# Sequence changes in a minibinder directed at an MqsR family toxin

The site on the type II toxin-antitoxin MqsR family toxin of Megamonas hypermegale posed a problem of mixed chemistry. Nonpolar side chains lay beside a run of lysines and arginine, with acidic and aromatic residues in the surrounding loops and strands. A binder had to cover this surface while leaving its charged groups access to water or to a suitable partner.

Target sequence: MSSIDDIEEFLCKVRVLIANNKFRFLKKRKKNMISLALLGLTPEDIPEIIAELRYENYSSGPEDDRDREDKNCIWVFGYQYEEYEIYIKLKITTEELLNISFHIAEYPMKYPHKN

Starting minibinder, 89 residues: RRRKRPEDMSDAEYDEYKIARDESDRRAIAAAGQGKLYFNVGGRVVIVPVDFGLIRRHPELAAAVMRALADDPDEEDLQEFLRLYRAAQ

Structure prediction before any mutation:
Amino acid sequence: MSSIDDIEEFLCKVRVLIANNKFRFLKKRKKNMISLALLGLTPEDIPEIIAELRYENYSSGPEDDRDREDKNCIWVFGYQYEEYEIYIKLKITTEELLNISFHIAEYPMKYPHKN
Amino acid sequence: RRRKRPEDMSDAEYDEYKIARDESDRRAIAAAGQGKLYFNVGGRVVIVPVDFGLIRRHPELAAAVMRALADDPDEEDLQEFLRLYRAAQ
């Protein structure tokens, strides 16, 4: 579990990368695209939502990316959008912010720093 | 960029904004309408005809379909989605 300071440092980097157009979303993930359709959103809406994330939205991470054997790089956030809870998984690579998951949560999420 | 934020609108502007937003939402739901979902269960592809509007109206159903669309779902995830879908009809 990360401290509030660590989460805010990560989110600061996230916002800088978005502002510099260094953002990529995994459109090939079926759950991502189906969720966008159900939410009435398009991929162009995603950066604004991710830029709004605060430490209260933190759920878990950093964790290892087992698929890529990258260490301590996966961060998970939750975001309330209307009556839905959106599961957001982020990774900062060498040159960009990668949004791996953006879909309706499978289960209620936990928020370690939310009152 | 958007024109005004909803919180900055007059009452009349906000009413017109809501009407336009609701119409846009209805078009998006209608466009999603009837379709098919493809589930990978036990190494097989299972194709289920669905009404996306029904799924959108029921957050618990939307959550259940996300579990059934996972990379490696078990049969119970698909059966739970189907049970909830049938009950919501």

All structures and outcomes were computational predictions, and none was measured.

In the starting model, binder helix 2 placed F52, I55 and R56 around target L38. Binder helix 3 ran from P59, beside target E83 and Y84, across target I104 and on toward target K31, E106 and Y107. Each design was made by changing the best binder so far, here called the incumbent. Residues belong to the binder unless identified as the target's.

## Design 1: L37I/A62L

L37, in strand 1, grazed target I34, and A62, in helix 3, rested against target I104. Predicted affinity following L37I/A62L turned out far lower, and the starting design was kept. The variant had no reliable bound pose. Leucine may have been too large for the space alanine occupied, although the altered branching at position 37 could also have contributed.

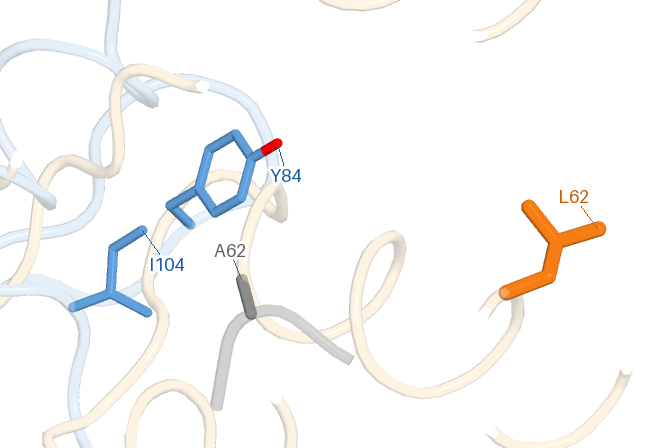
A62L laid onto the earlier pose near target Y84 and I104, with the old side chain gray, the new one orange and target residues blue. Dashes in these pictures mark polar contacts in a single prediction; a bond that most other predictions lack is treated as absent in the text.

## Design 2: S24R

S24, in helix 1, had no consistent contact with the target. S24R was modelled as a probable improvement in binding and became the incumbent. The arginine found no steady partner either. Elsewhere, I29 reached target A37, M66 and L69 settled against target I34, and M66 left target E106. This additional nonpolar packing may have supplied the gain, but the contacts did not explain how arginine brought it about.

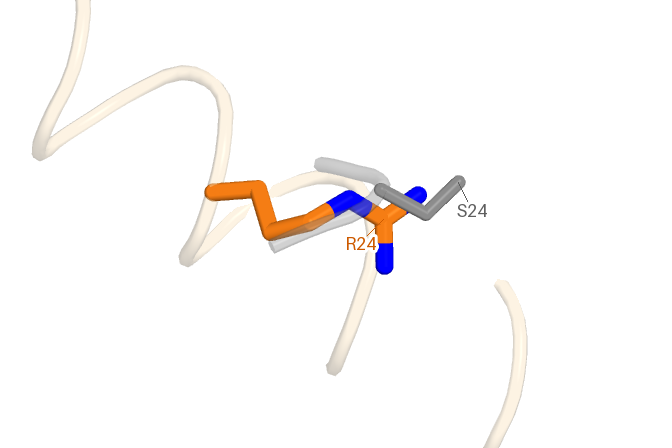
S24R, with the old binder laid onto the new pose and no target residue near enough to draw.

## Design 3: R26Y/A70D

R26, in helix 1, lay against target L36 and A37, while A70, in the loop after helix 3, only brushed target K31 and E106. In predicted binding, the R26Y/A70D variant was improved, and both changes were carried forward. Y26 leaned on target M33, and D70 formed a salt bridge with target K31 despite approaching the like charge of target E106. The ion pair plausibly outweighed that repulsion, though its contribution could not be separated from the tyrosine's.

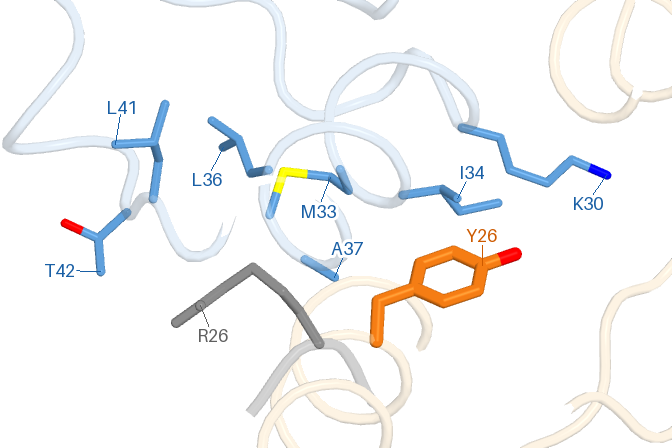
R26Y among target residues including M33, I34, L36 and A37.

## Design 4: M66Y

M66, in helix 3, nestled among target K31, I34, S35 and I104. Introduced into the incumbent, M66Y produced a large loss in predicted binding and was discarded. The binder could no longer be placed with confidence. Methionine can bend to follow an uneven surface, whereas a rigid ring with a polar hydroxyl probably suited this space poorly.

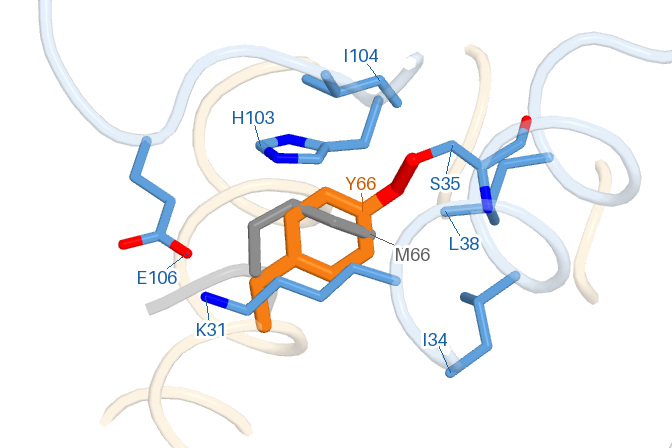
M66Y with nearby target residues, including K31, I34, S35 and I104.

## Design 5: R56S/R67N

R56, in helix 2, lay against target L38 and Y84, hydrogen bonded with both and formed a salt bridge with target E82. R67, in helix 3, stretched along target E106 and Y107 and hydrogen bonded to the former's backbone. The computed affinity of R56S/R67N marked a steep decline from the incumbent, which was retained. No dependable pose emerged. Serine and asparagine probably lacked the reach for arginine's combination of packing and hydrogen bonding, but either change might have dominated.

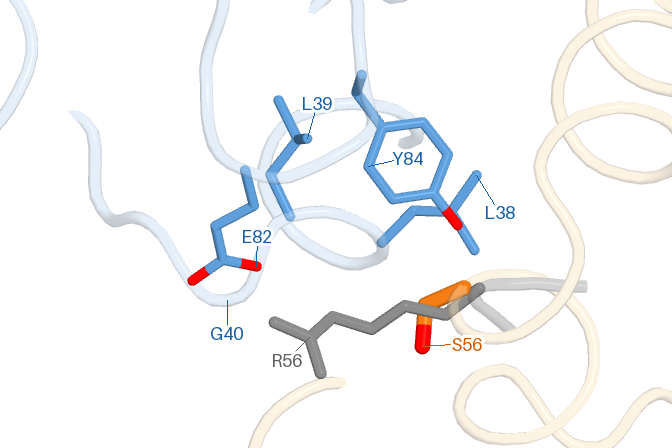
R56S beside target L38, L39, G40, E82 and Y84.

## Design 6: Y38F/L69F

Y38, in strand 1, hydrogen bonded through its backbone to target K30, and L69, in helix 3, touched target K30, K31 and I34. The predicted binding outcome for Y38F/L69F, relative to the incumbent, was a loss, and neither change was kept. F38 preserved the backbone bond. F69 still met target K31 and I34 but not K30, while M66 lost target I34 and A63 gained target E106. The larger ring at position 69 may have displaced helix 3, although a cost from removing the tyrosine hydroxyl was not excluded.

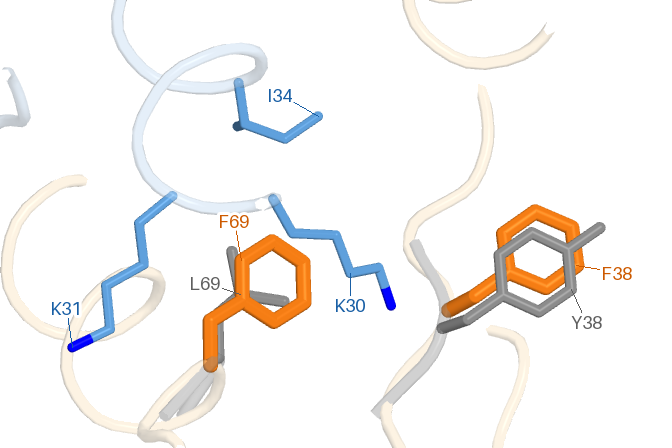
L69F and Y38F with target K30, K31 and I34.

## Design 7: E23D/R56E

E23, in helix 1, formed a salt bridge with target K27, and R56 engaged target L38, E82 and Y84. Affinity following E23D/R56E turned out far lower in the prediction, leaving the incumbent in place. Without a trustworthy pose, the cause could only be inferred. Glutamate could not replace arginine as a donor to the target backbone and might have repelled target E82, while the shorter aspartate might have fallen short of target K27.

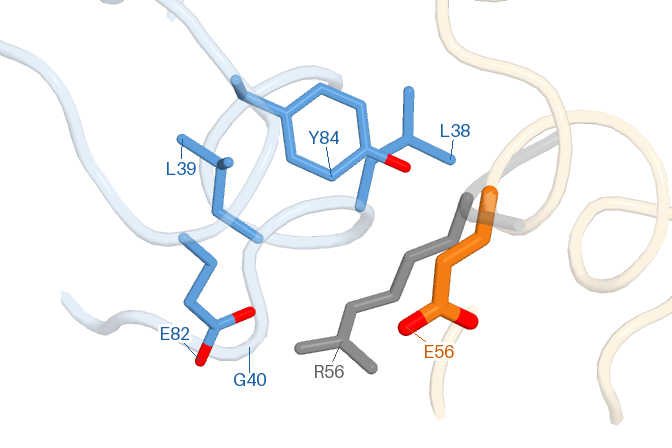
R56E with target residues including L38, E82 and Y84.

## Design 8: L37S/R67L

L37 now sat against target I34, and R67 contacted target E106 and Y107. L37S/R67L was modelled as a probable, severe impairment of binding and was dropped. The bound arrangement became uncertain. Serine removed nonpolar surface, and leucine removed the group that had bonded to the backbone of target E106. Either loss could have accounted for the result.

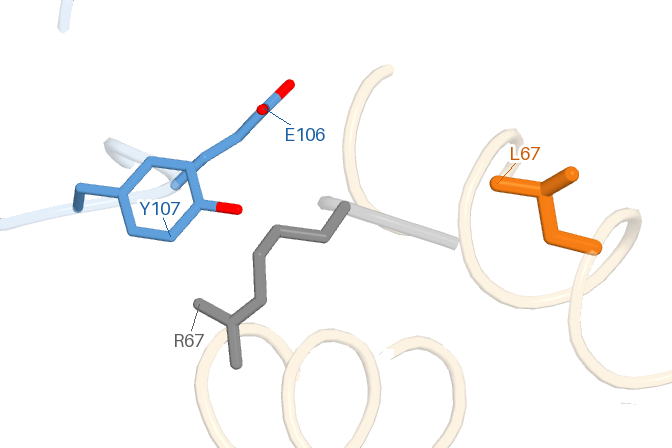
R67L laid onto the earlier pose, with target E106 and Y107.

## Design 9: P59V

P59, early in helix 3, fitted against target E83 and Y84. In terms of predicted binding, the P59V variant was greatly impaired, so proline stayed. No convincing pose was obtained. Because valine is also nonpolar and similar in size, the loss suggested a role for the shape of the proline ring or for the backbone geometry it favors at the start of a helix.

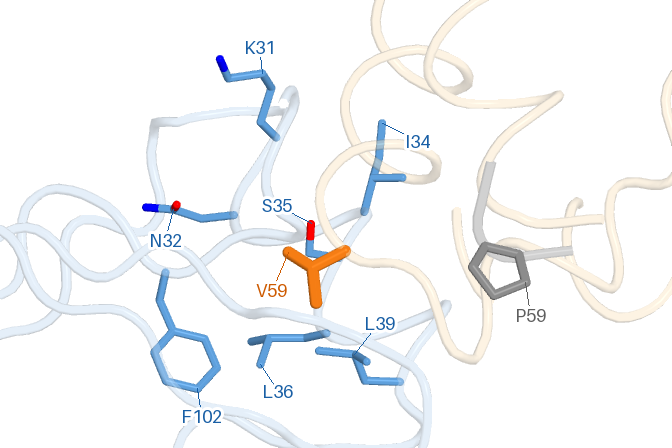
P59V laid onto the earlier pose, with target residues including K31, I34, S35 and L39.

## Design 10: M66Q/L69R

M66 and L69 both covered target K31 and I34, with M66 also reaching target S35 and I104, and L69 target K30. Introduced into the incumbent, M66Q/L69R produced a large loss in computed binding and was not retained. The complex had no well-defined geometry. Polar groups were probably poor partners for the target isoleucines, and arginine would have brought positive charge toward the target lysines.

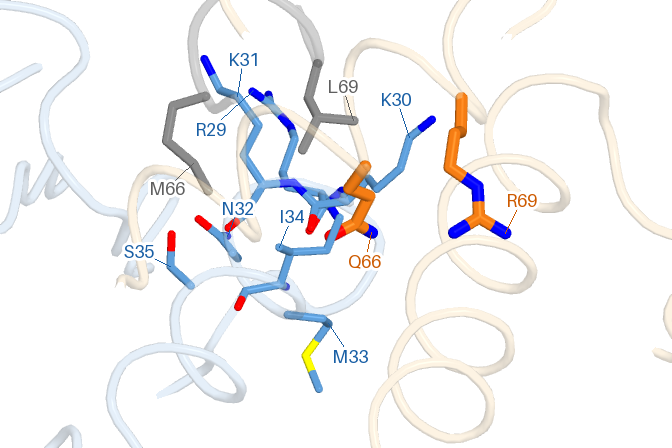
M66Q and L69R laid onto the earlier pose, alongside target R29 through S35.

## Design 11: A12E/Y26R

In helix 1, A12 had no regular target partner, while Y26 touched target M33. The predicted affinity of A12E/Y26R showed no clear departure from the incumbent, which was kept. E12 made no steady contact, and the restored R26 hydrogen bonded to the backbone of target G40. Tyrosine thus seemed dispensable, hinting that A70D had mattered more in Design 3, although A12E kept this from being a clean comparison.

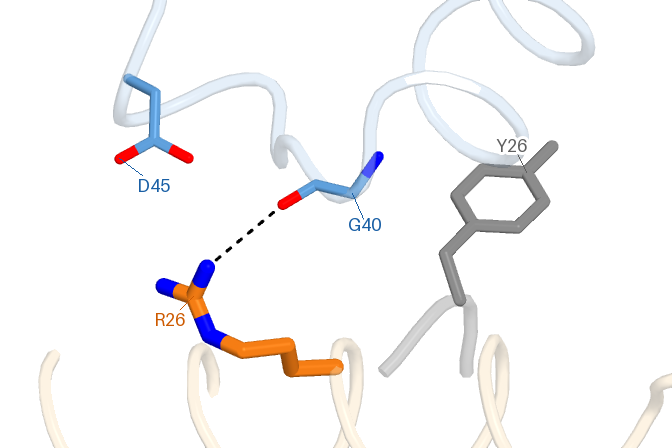
Y26R with target G40 and D45, the old binder laid onto the new pose.

## Design 12: V48I

V48, in strand 2, made no persistent contact with the target. Against the incumbent, the computed binding outcome for V48I was a wash, and valine remained. Isoleucine likewise found no partner, consistent with an extra methylene being tolerated outside the interface.

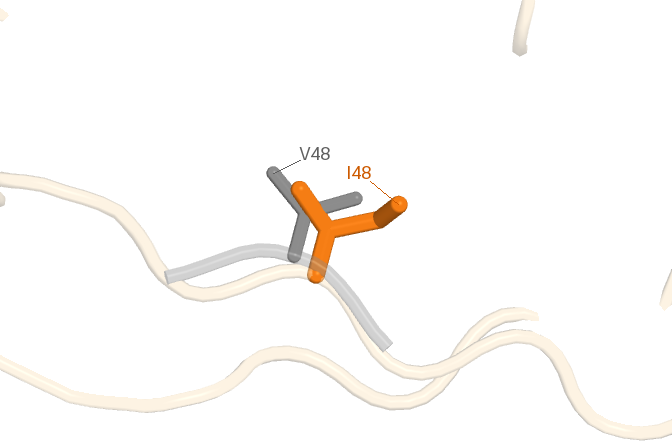
V48I, with no target residue within drawing range.

## Design 13: S10T/G33A

Neither S10, in the loop before helix 1, nor G33, late in that helix, steadily touched the target. Predicted affinity following S10T/G33A turned out far higher, and this design became the incumbent.

The new side chains made no steady contacts themselves, but the pose shifted. D22 gained a salt bridge with target K28, and D25 came against target R29, which also drew near the like charge of R21. Meanwhile Y26 left target M33, Y38 lost its bond to target K30, and L69 left target K31. Alanine favors helices more than glycine does and may have helped present the acidic residues of helix 1 to the target's basic stretch. The effect appeared indirect, however, and neither change was tested alone.

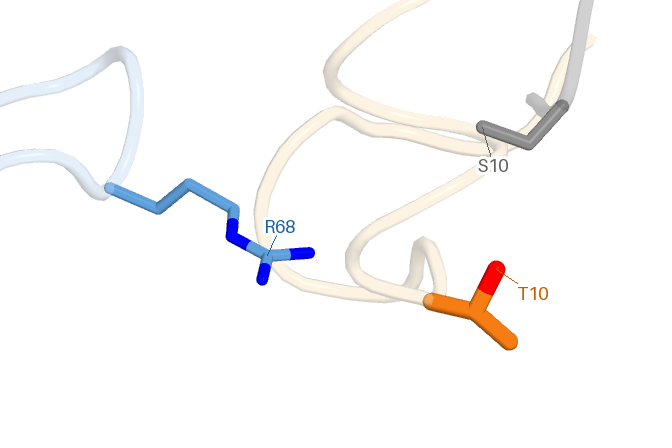
S10T with target R68, the old binder laid onto the new pose.

## Design 14: T10S/D22N

T10 had no stable target contact, whereas D22, in helix 1, formed salt bridges with target K28 and R29. T10S/D22N was modelled as a probable impairment of binding and was set aside. S10 remained without a partner, and N22 only skimmed target K28. Asparagine resembles aspartate in size but is neutral, making lost charge pairing the likely cause, though the reversion at position 10 may have shared in it.

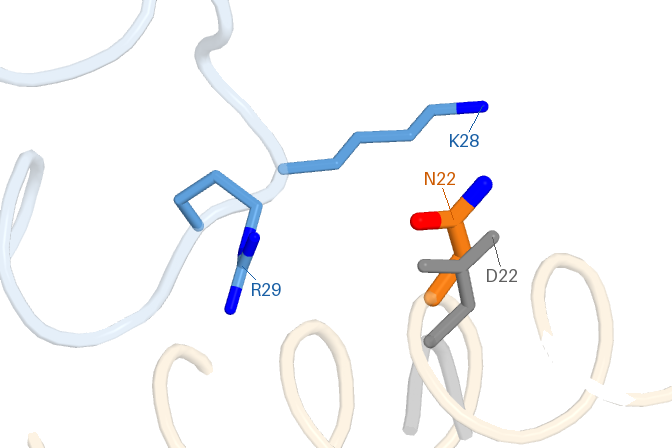
D22N beside target K28 and R29.

## Design 15: P59A/L69Y

P59 touched target E83 and Y84, while L69 touched target K30 and I34 and hydrogen bonded through its backbone to that lysine. In expected binding, the P59A/L69Y variant was impaired, and the incumbent stood. A59 kept target Y84 but lost E83. Y69 retained the leucine's contacts and added target K31; elsewhere, M66 reached target E106 and R24 neared the like charge of target K30. Loss of the proline ring, extra bulk at position 69 or both may have outweighed the added contacts.

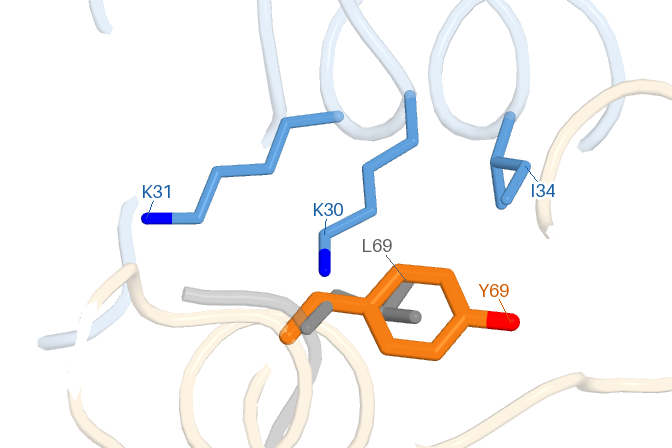
L69Y with target K30, K31 and I34.

## Design 16: R21K/I55V

R21, in helix 1, formed a salt bridge with target D67 while lying close to target R29, and I55, in helix 2, contacted target L38. Introduced into the incumbent, R21K/I55V produced essentially no net change in predicted binding and was not adopted. V55 still reached target L38. K21 stayed near target R29 but lost the salt bridge, suggesting that this ion pair contributed little.

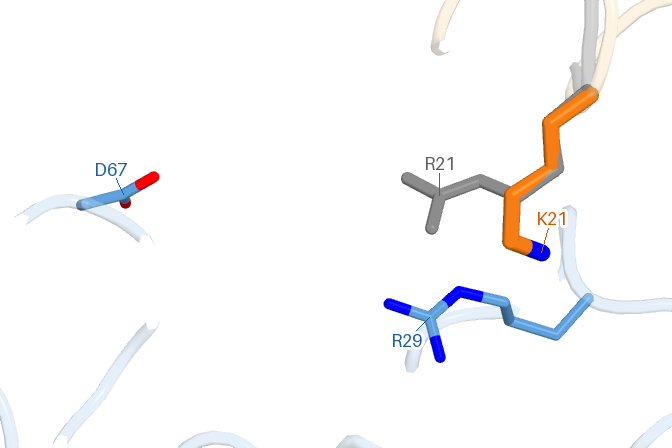
R21K with target R29 and D67.

## Design 17: D25M/A28K

In helix 1, D25 lay against target R29 and K30, pairing with the lysine's charge and hydrogen bonding to its backbone. A28 also touched target K30. The computed affinity of D25M/A28K marked a sharp decline from the incumbent, and both changes were discarded.

In a shifted pose, M25 merely brushed target P43 and K28 had no steady partner. D22 lost its salt bridge with target K28, and I29 its contact with the same residue. New contacts, including F52 with target I34 and Y38 with target K30, apparently did not compensate. Removing an acid and adding a base probably spoiled the match between helix 1 and this positive surface.

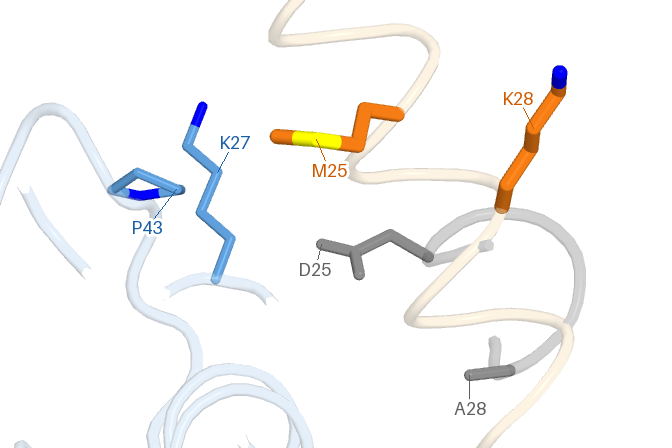
D25M and A28K with target K27 and P43, the old binder laid onto the new pose.

## Design 18: K18N/R21H

K18, in helix 1, had no lasting target contact, and R21 paired with target D67 near target R29. The predicted binding outcome for K18N/R21H, compared with the incumbent, was a loss, so neither change was kept. N18 had no steady partner and H21 scarcely reached target R29. Salt bridges from D22 to target K28 and from D25 to target K30 disappeared. Since Design 16 had given up the target D67 pairing without evident cost, disturbance of these neighboring bridges was the likelier explanation.

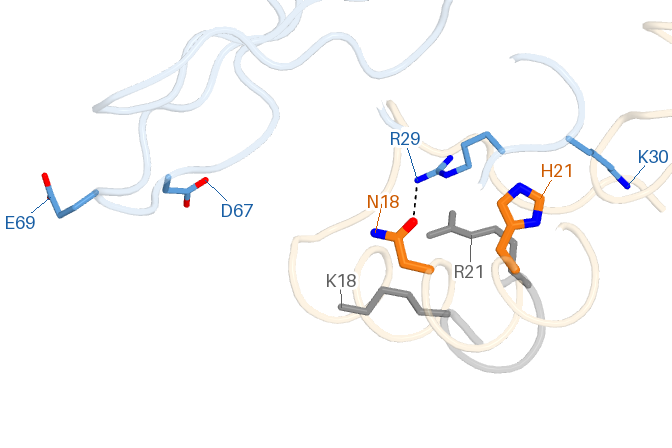
R21H and K18N with target R29, K30, D67 and E69.

## The final design and the preferences of the site

The best design overall was Design 13, which carried S10T/S24R/R26Y/G33A/A70D. It was predicted to bind far better than the starting design, with a confidently modelled interface.

Final sequence: RRRKRPEDMTDAEYDEYKIARDERDYRAIAAAAQGKLYFNVGGRVVIVPVDFGLIRRHPELAAAVMRALDDDPDEEDLQEFLRLYRAAQ

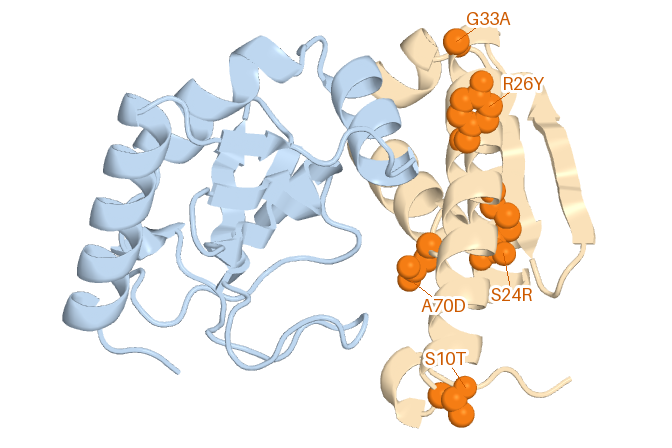
The whole final complex, with the target pale blue, the binder pale orange and side chains that differ from the start as orange spheres.

The predictions favored a closely fitted nonpolar center, with F52 and I55 on target L38, L37 and L69 on target I34, A62 on target I104, and M66 spanning both target isoleucines. Flexible methionine at 66 and proline at 59, beside target E83 and Y84, had the most direct support, since single changes at each were very costly. Paired changes suggested keeping position 62 small and leucine at 37 and 69, while valine was tolerated at 55. Long hydrogen bond donors appeared preferable at 56 and 67, where arginines reached the backbone of target L38 and E106.

Around that center, the predictions favored acidic side chains facing the target's basic stretch: D22 and D25 toward target K28, R29 and K30, and D70 toward target K31. They disfavored designs that removed acids from that face of helix 1, put aromatic or polar residues at 66 or 69, or replaced the arginines at 56 and 67. Positions outside the interface also deserved attention, because the largest predicted gain came from changes that made no steady target contact themselves.